Our target was a bacterial DUF3892 domain-containing protein: MAKIQKISLPNGETVEAEDIEITQTSEHWNQYLLEDGSLIKVKLVASKIVRVLDRYDHAGNPIYLVNSSNVIAVDSPDHLKRK

Our starting binder was a nanobody: QVQLVESGGGLVQAGDSLRLSCAASGRTSSIETMAWFRQAPGKEREFVAAIKWSSGTTYYADSVRGRFTISKDNAKNTVNLRMNSLKSEDTAIYYCAATNDNNFYVNIDDDEWDYWGQGTQVTVSS

Predicted structure:
Amino acid sequence: MAKIQKISLPNGETVEAEDIEITQTSEHWNQYLLEDGSLIKVKLVASKIVRVLDRYDHAGNPIYLVNSSNVIAVDSPDHLKRK
Amino acid sequence: QVQLVESGGGLVQAGDSLRLSCAASGRTSSIETMAWFRQAPGKEREFVAAIKWSSGTTYYADSVRGRFTISKDNAKNTVNLRMNSLKSEDTAIYYCAATNDNNFYVNIDDDEWDYWGQGTQVTVSS
């Protein structure tokens, strides 16, 4: 039996939710070339997804809460690096 | 590992205010969320309020919203609970709790918290 979690949200609402395992991912680096010559790469990574019980959007899809973060990689020209 | 020490409990009258403090020591870098729970006689321990250390975002149980305020002091690794307009139903042992959970939300089940203080008694009389 999957564990049901009681969750307090920043908007003050309390909901019950179930962890849903991520079984497959497709993640891509967004790349940003800055005017100083540095290349910044950013990738959004979801770390946890929970399904809110008995809550649906207008289209009838379940409501999910996604915890995510950005992963950042930096490639700078040598003249900008710490000596 | 992490030790949590509550202080500030006591006997007050209905309508009074009281301030609780929780000092964290040890490996405090492993703490992201701190909270207050309470347990009244004959009842299960229930969530009161929480604060995210990094963002400062606060969370409150419906029964205390508008009356209690949770805050943090980064320099002292402490979390405070200011309790205003106290009622007899606020009588309980208040526990400080902490976890390393970095979700944008807070799990309010008491079995999801890693560290607990010993508790401080708050008694509200009429």

The site comprised target strand residues I4 to L9, G12, T14, K48, V50 and L65 to N67, plus loop residues K3 and P10. The nanobody met it mainly through CDR3, with contributions from Y59 in CDR2 and R65 in the framework. Numbering runs sequentially along each chain, without an antibody scheme.

Every structure and binding outcome here was computed, and none was measured. Each variant was built on, and compared with, the leading design at that point, which I'll call the template.

We began with Y105W in CDR3, and the complex was predicted to form far more readily. The tyrosine had touched only target I7. Tryptophan kept that contact and also reached K48, V50, L65, V66 and N67, while binder N103 gained contact with K48. The larger ring probably covered a mostly hydrophobic patch that tyrosine could not span. This variant became the template.

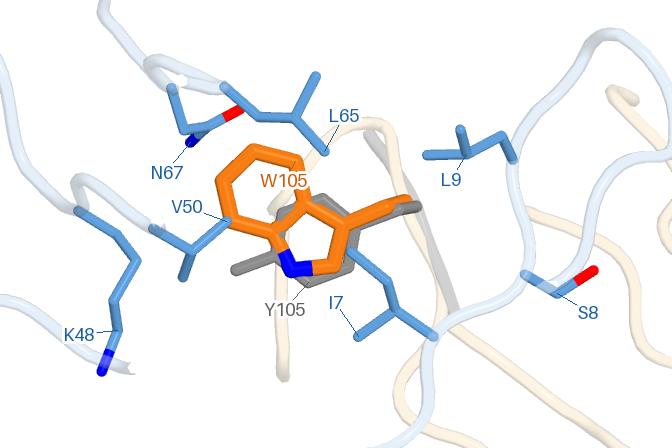
Y105W is shown near target I7, K48, V50, L65 and N67, with the old side chain gray, the new one orange and target residues blue. These views use one predicted model apiece and draw its polar contacts as dashes; the text goes by what most predictions agree on, which may be fewer bonds.

Next door came F104W, a predicted improvement. Phenylalanine had rested against target P10 and L65, with a backbone hydrogen bond to N67. Tryptophan retained these, added packing against L9 and N67, and hydrogen-bonded to the V66 backbone. Its indole offers both more surface and an NH donor, which plausibly explains the gain. We carried it forward.

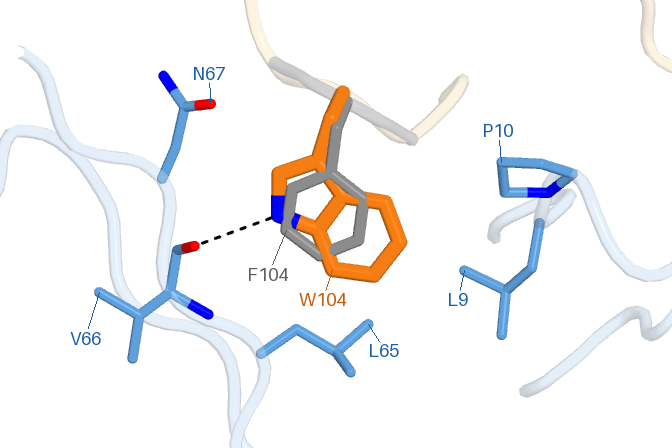
F104W is shown with target L9, P10, L65, V66 and N67.

Y59I+N103D+V106R strongly disfavored binding in the model, which could not place the nanobody reliably. In the template, Y59 lay across target S8, L9 and P10, N103 touched K48 and hydrogen-bonded to N67, and V106 paired backbone to backbone with S8. Losing the aromatic ring or adding either charge could have hurt, but we could not separate the causes. The template stayed.

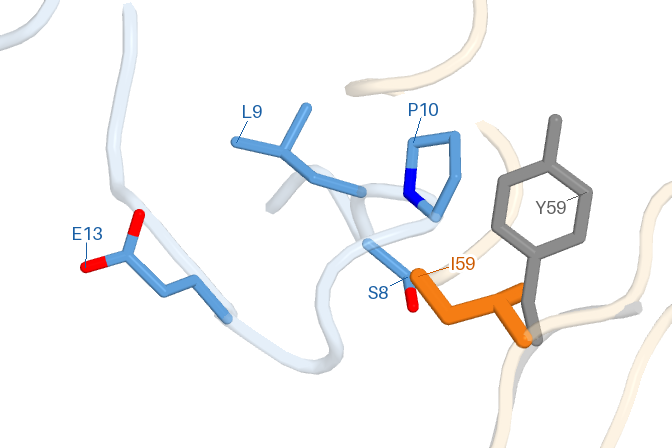
Y59I is shown near target S8, L9, P10 and E13, with the variant laid onto the template's pose.

With W53R+N103E+N107V, the complex was expected to form more readily. Position 53, in CDR2, made no lasting target contact before or after. E103 stayed against target K48 and N67 but lost the hydrogen bond to N67. Likewise, V107 stayed against Q5 without the hydrogen bond that N107 had made in the template.

These contacts did not explain the gain. Valine generally suits an extended backbone, and glutamate might complement K48, although no salt bridge appeared. No single substitution could take the credit, and all three entered the template.

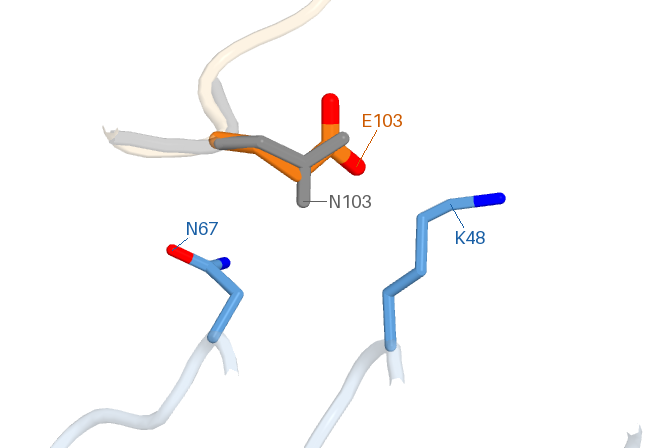
N103E is shown with target K48 and N67.

E103Y amounted to a neutral change in the prediction. Tyrosine lay against target K48 and N67 just as glutamate had, suggesting that a negative charge was not required there. We kept E103.

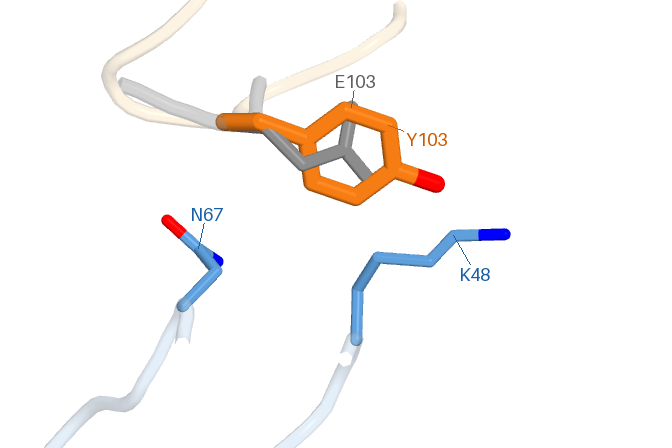
E103Y is shown with target K48 and N67.

D109L, further along CDR3, heavily disfavored predicted binding, and no dependable complex emerged. The aspartate had touched target K6 and hydrogen-bonded to its backbone. A leucine side chain cannot accept a hydrogen bond, so the substitution may have removed an anchor. It was dropped.

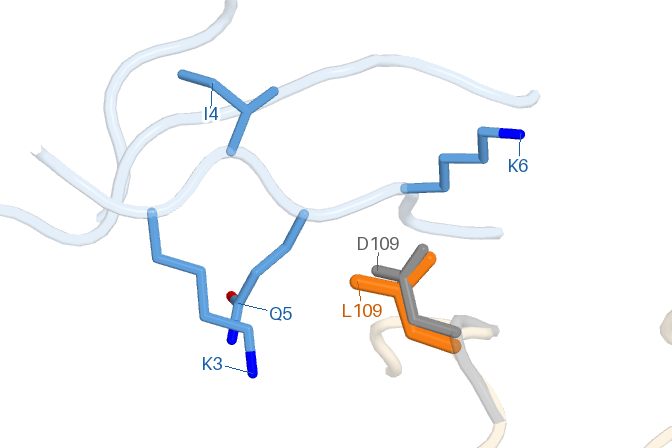
D109L is shown near target K3, I4, Q5 and K6, with the variant laid onto the template's pose.

When the binder took I108L, the complex was predicted to form less readily. Leucine preserved the backbone hydrogen bond to target K6 and the packing against K6 and S8, and even added I7. However, neighboring binder D109 lost its packing against K6. Isoleucine branches closer to the backbone, and that shape may have held this stretch in better register. I108 remained.

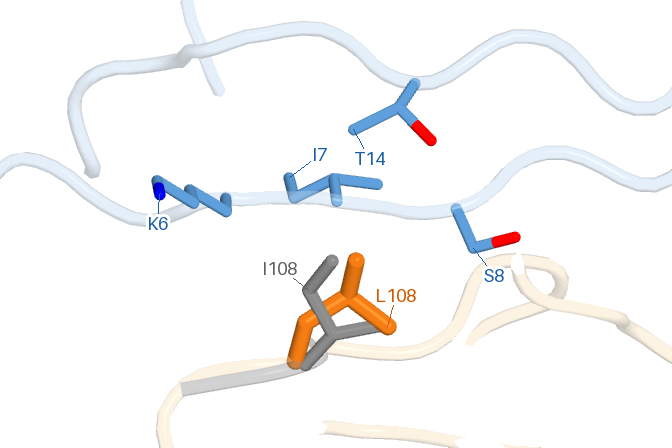
I108L is shown with target K6, I7, S8 and T14.

The computed verdict on D109Y was a large setback. Tyrosine leaned against target Q5 and K6, but the hydrogen bond to the K6 backbone disappeared, as did the salt bridge from binder D111 to target K3. Together with the leucine result, this suggested that added bulk could not replace aspartate's short, charged acceptor. We retained D109.

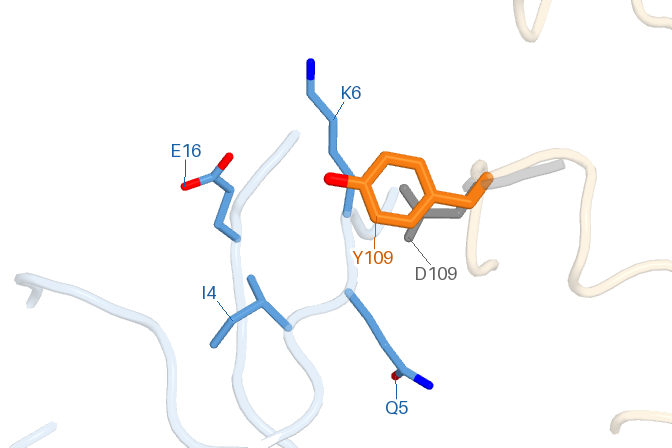
D109Y is shown with target I4, Q5, K6 and E16.

N102K+E103R+D111V in CDR3 weighed heavily against predicted binding and left the binder's position uncertain. Previously, N102 had grazed target N67, E103 had touched K48 and N67, and D111 had formed a salt bridge with K3. The variant put positive charges near K48 and removed an acid facing K3. Unfavorable electrostatics was a reasonable inference, though the blame could not be divided. None was kept.

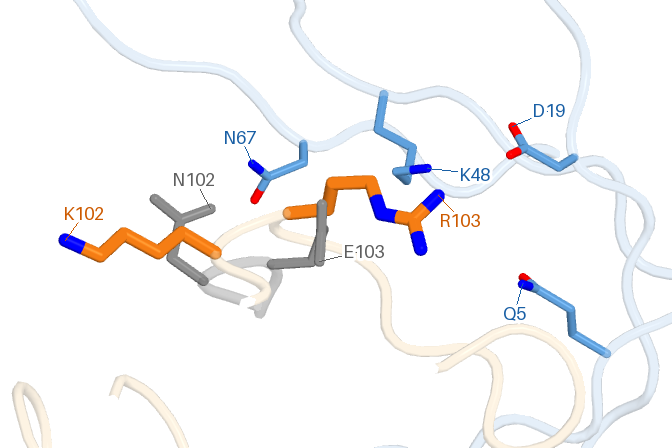
E103R and N102K are shown near target Q5, D19, K48 and N67, with the variant laid onto the template's pose.

Given N102H+W105S+D109W, the complex was expected to form far less readily, and the model settled on no trustworthy arrangement. Serine could hardly cover the patch around target I7, V50 and L65 that W105 had occupied, and position 109 again lost the aspartate bonded to K6. Either might have sufficed, while the role of histidine, at a position that had only brushed N67, was unknown. The template stood.

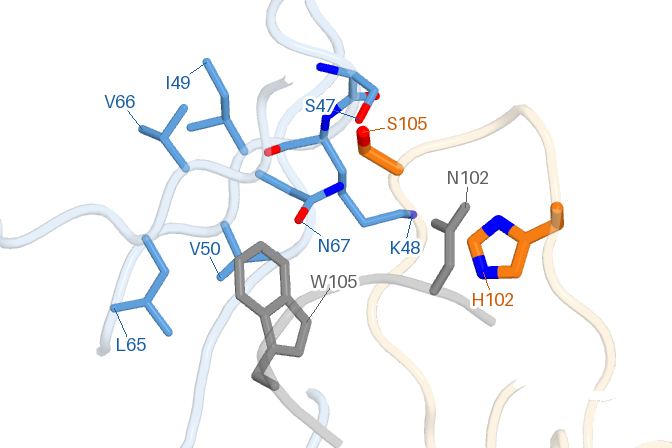
W105S and N102H are shown near target S47 to V50 and L65 to N67, with the variant laid onto the template's pose.

The reversion W104F was a predicted setback. Phenylalanine still touched target P10 and N67 and kept the backbone hydrogen bond to N67, but it lost L9, L65 and the bond to V66. Elsewhere, binder V107 gained contact with target I7, while I108 lost S8. The preference for tryptophan thus held in both directions, and W104 stayed.

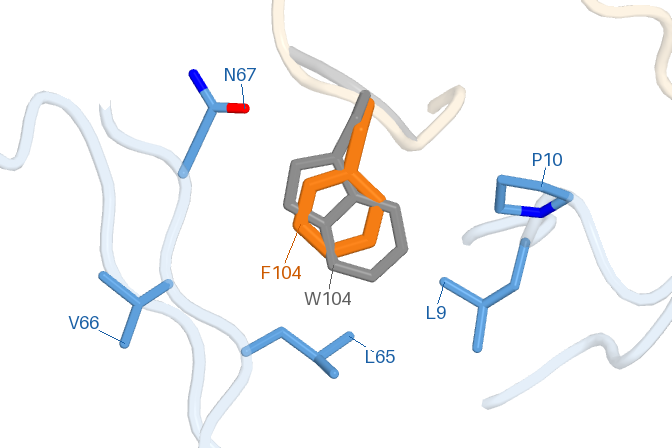
W104F is shown with target L9, P10, L65, V66 and N67.

I108G strongly disfavored modelled binding, with no reliable placement on the target. Glycine removed the side chain that had rested on target K6 and S8, and probably loosened the backbone that paired with K6. Considering leucine too, this position seemed to need both bulk and a particular shape. We left isoleucine in place.

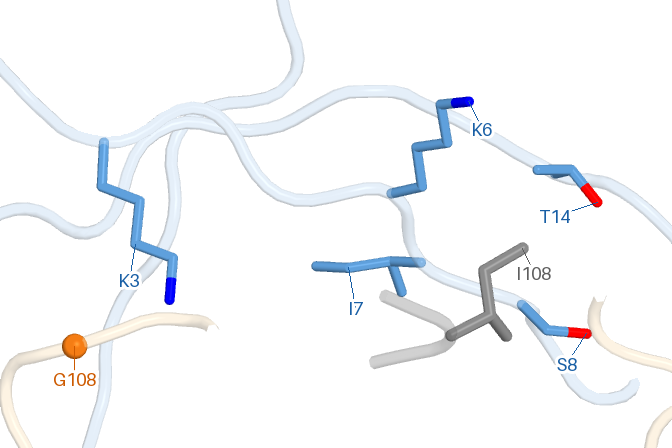
I108G is shown near target K3, K6, I7, S8 and T14, with the variant laid onto the template's pose.

With Y59E in CDR2, the complex was predicted to form much less readily. Tyrosine had covered target S8, L9 and P10, whereas glutamate hydrogen-bonded to S8 and otherwise touched only P10. Binder T57 also lost contact with P10, and R65 lost its packing and hydrogen bond at target G12. The flat ring apparently supported this whole flank, and a new hydrogen bond did not compensate. Y59 was retained.

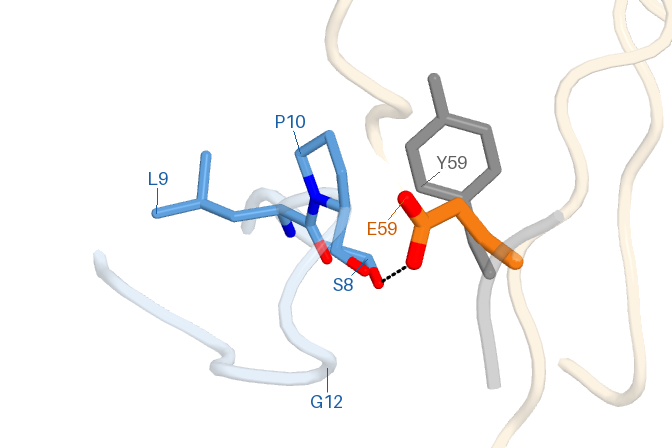
Y59E is shown with target S8, L9, P10 and G12.

E103L came out as a neutral change in the calculation. Leucine touched target K48 and N67, as glutamate and tyrosine had. Since acidic, aromatic and aliphatic side chains performed similarly, glutamate's charge seemed an unlikely source of the earlier gain. The template was unchanged.

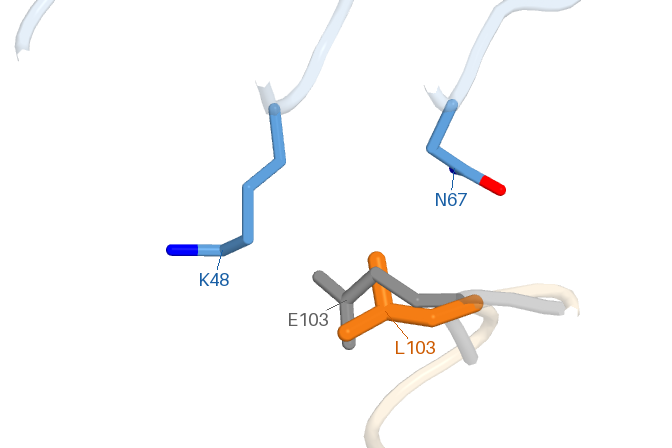
E103L is shown with target K48 and N67.

E112S, late in CDR3, had a neutral influence on predicted binding. Glutamate had formed a salt bridge with target K3, and serine made no persistent contact. Binder D111 still paired with that lysine, which may have made the second acid redundant. We did not adopt the substitution.

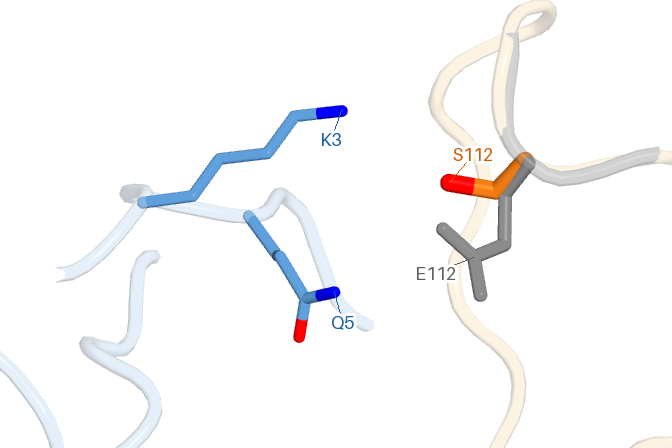
E112S is shown with target K3 and Q5.

After N102D, the complex was expected to form about as readily as before. Both residues only skimmed target N67, consistent with a peripheral position. Binder D109 picked up contact with target Q5, without evident benefit. N102 stayed.

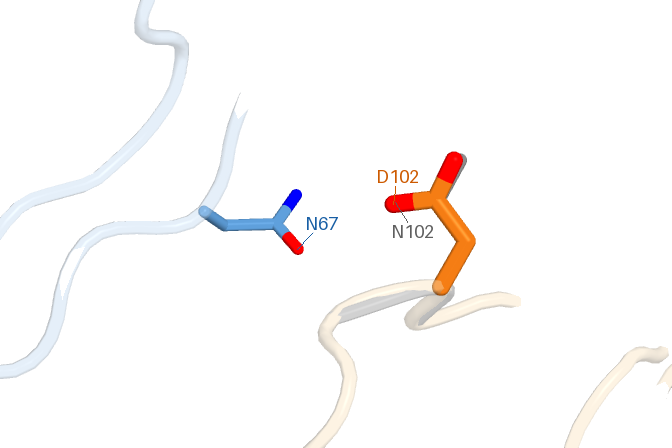
N102D is shown with target N67.

The best design overall was therefore W53R+N103E+F104W+Y105W+N107V. Its predicted binding was far better than that of the start, and its modelled interface was moderately confident.

Its sequence was: QVQLVESGGGLVQAGDSLRLSCAASGRTSSIETMAWFRQAPGKEREFVAAIKRSSGTTYYADSVRGRFTISKDNAKNTVNLRMNSLKSEDTAIYYCAATNDNEWWVVIDDDEWDYWGQGTQVTVSS

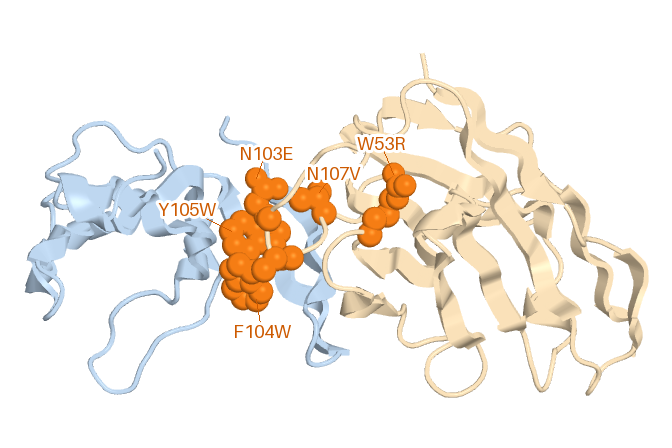
The final complex is shown with the target pale blue, the binder pale orange and side chains that differ from the start as orange spheres.

So what did this target want? The predictions favored tryptophans at binder positions 104 and 105, covering the surface around target I7, L9, P10, V50 and L65. They favored a CDR3 backbone paired with target S8 and K6 through V106 and I108, with branched isoleucine at 108 and aspartate at 109 to bond to the K6 backbone. Tyrosine at 59 was preferred over glutamate for the S8 to P10 flank.

The model tolerated glutamate, tyrosine or leucine at 103, aspartate at 102, and serine at 112 with D111 still present. It argued against smaller side chains at 104 or 105, leucine or glycine at 108, and bulky hydrophobic residues at 109. More tentatively, it discouraged adding positive charge near target K48 while removing an acid facing K3.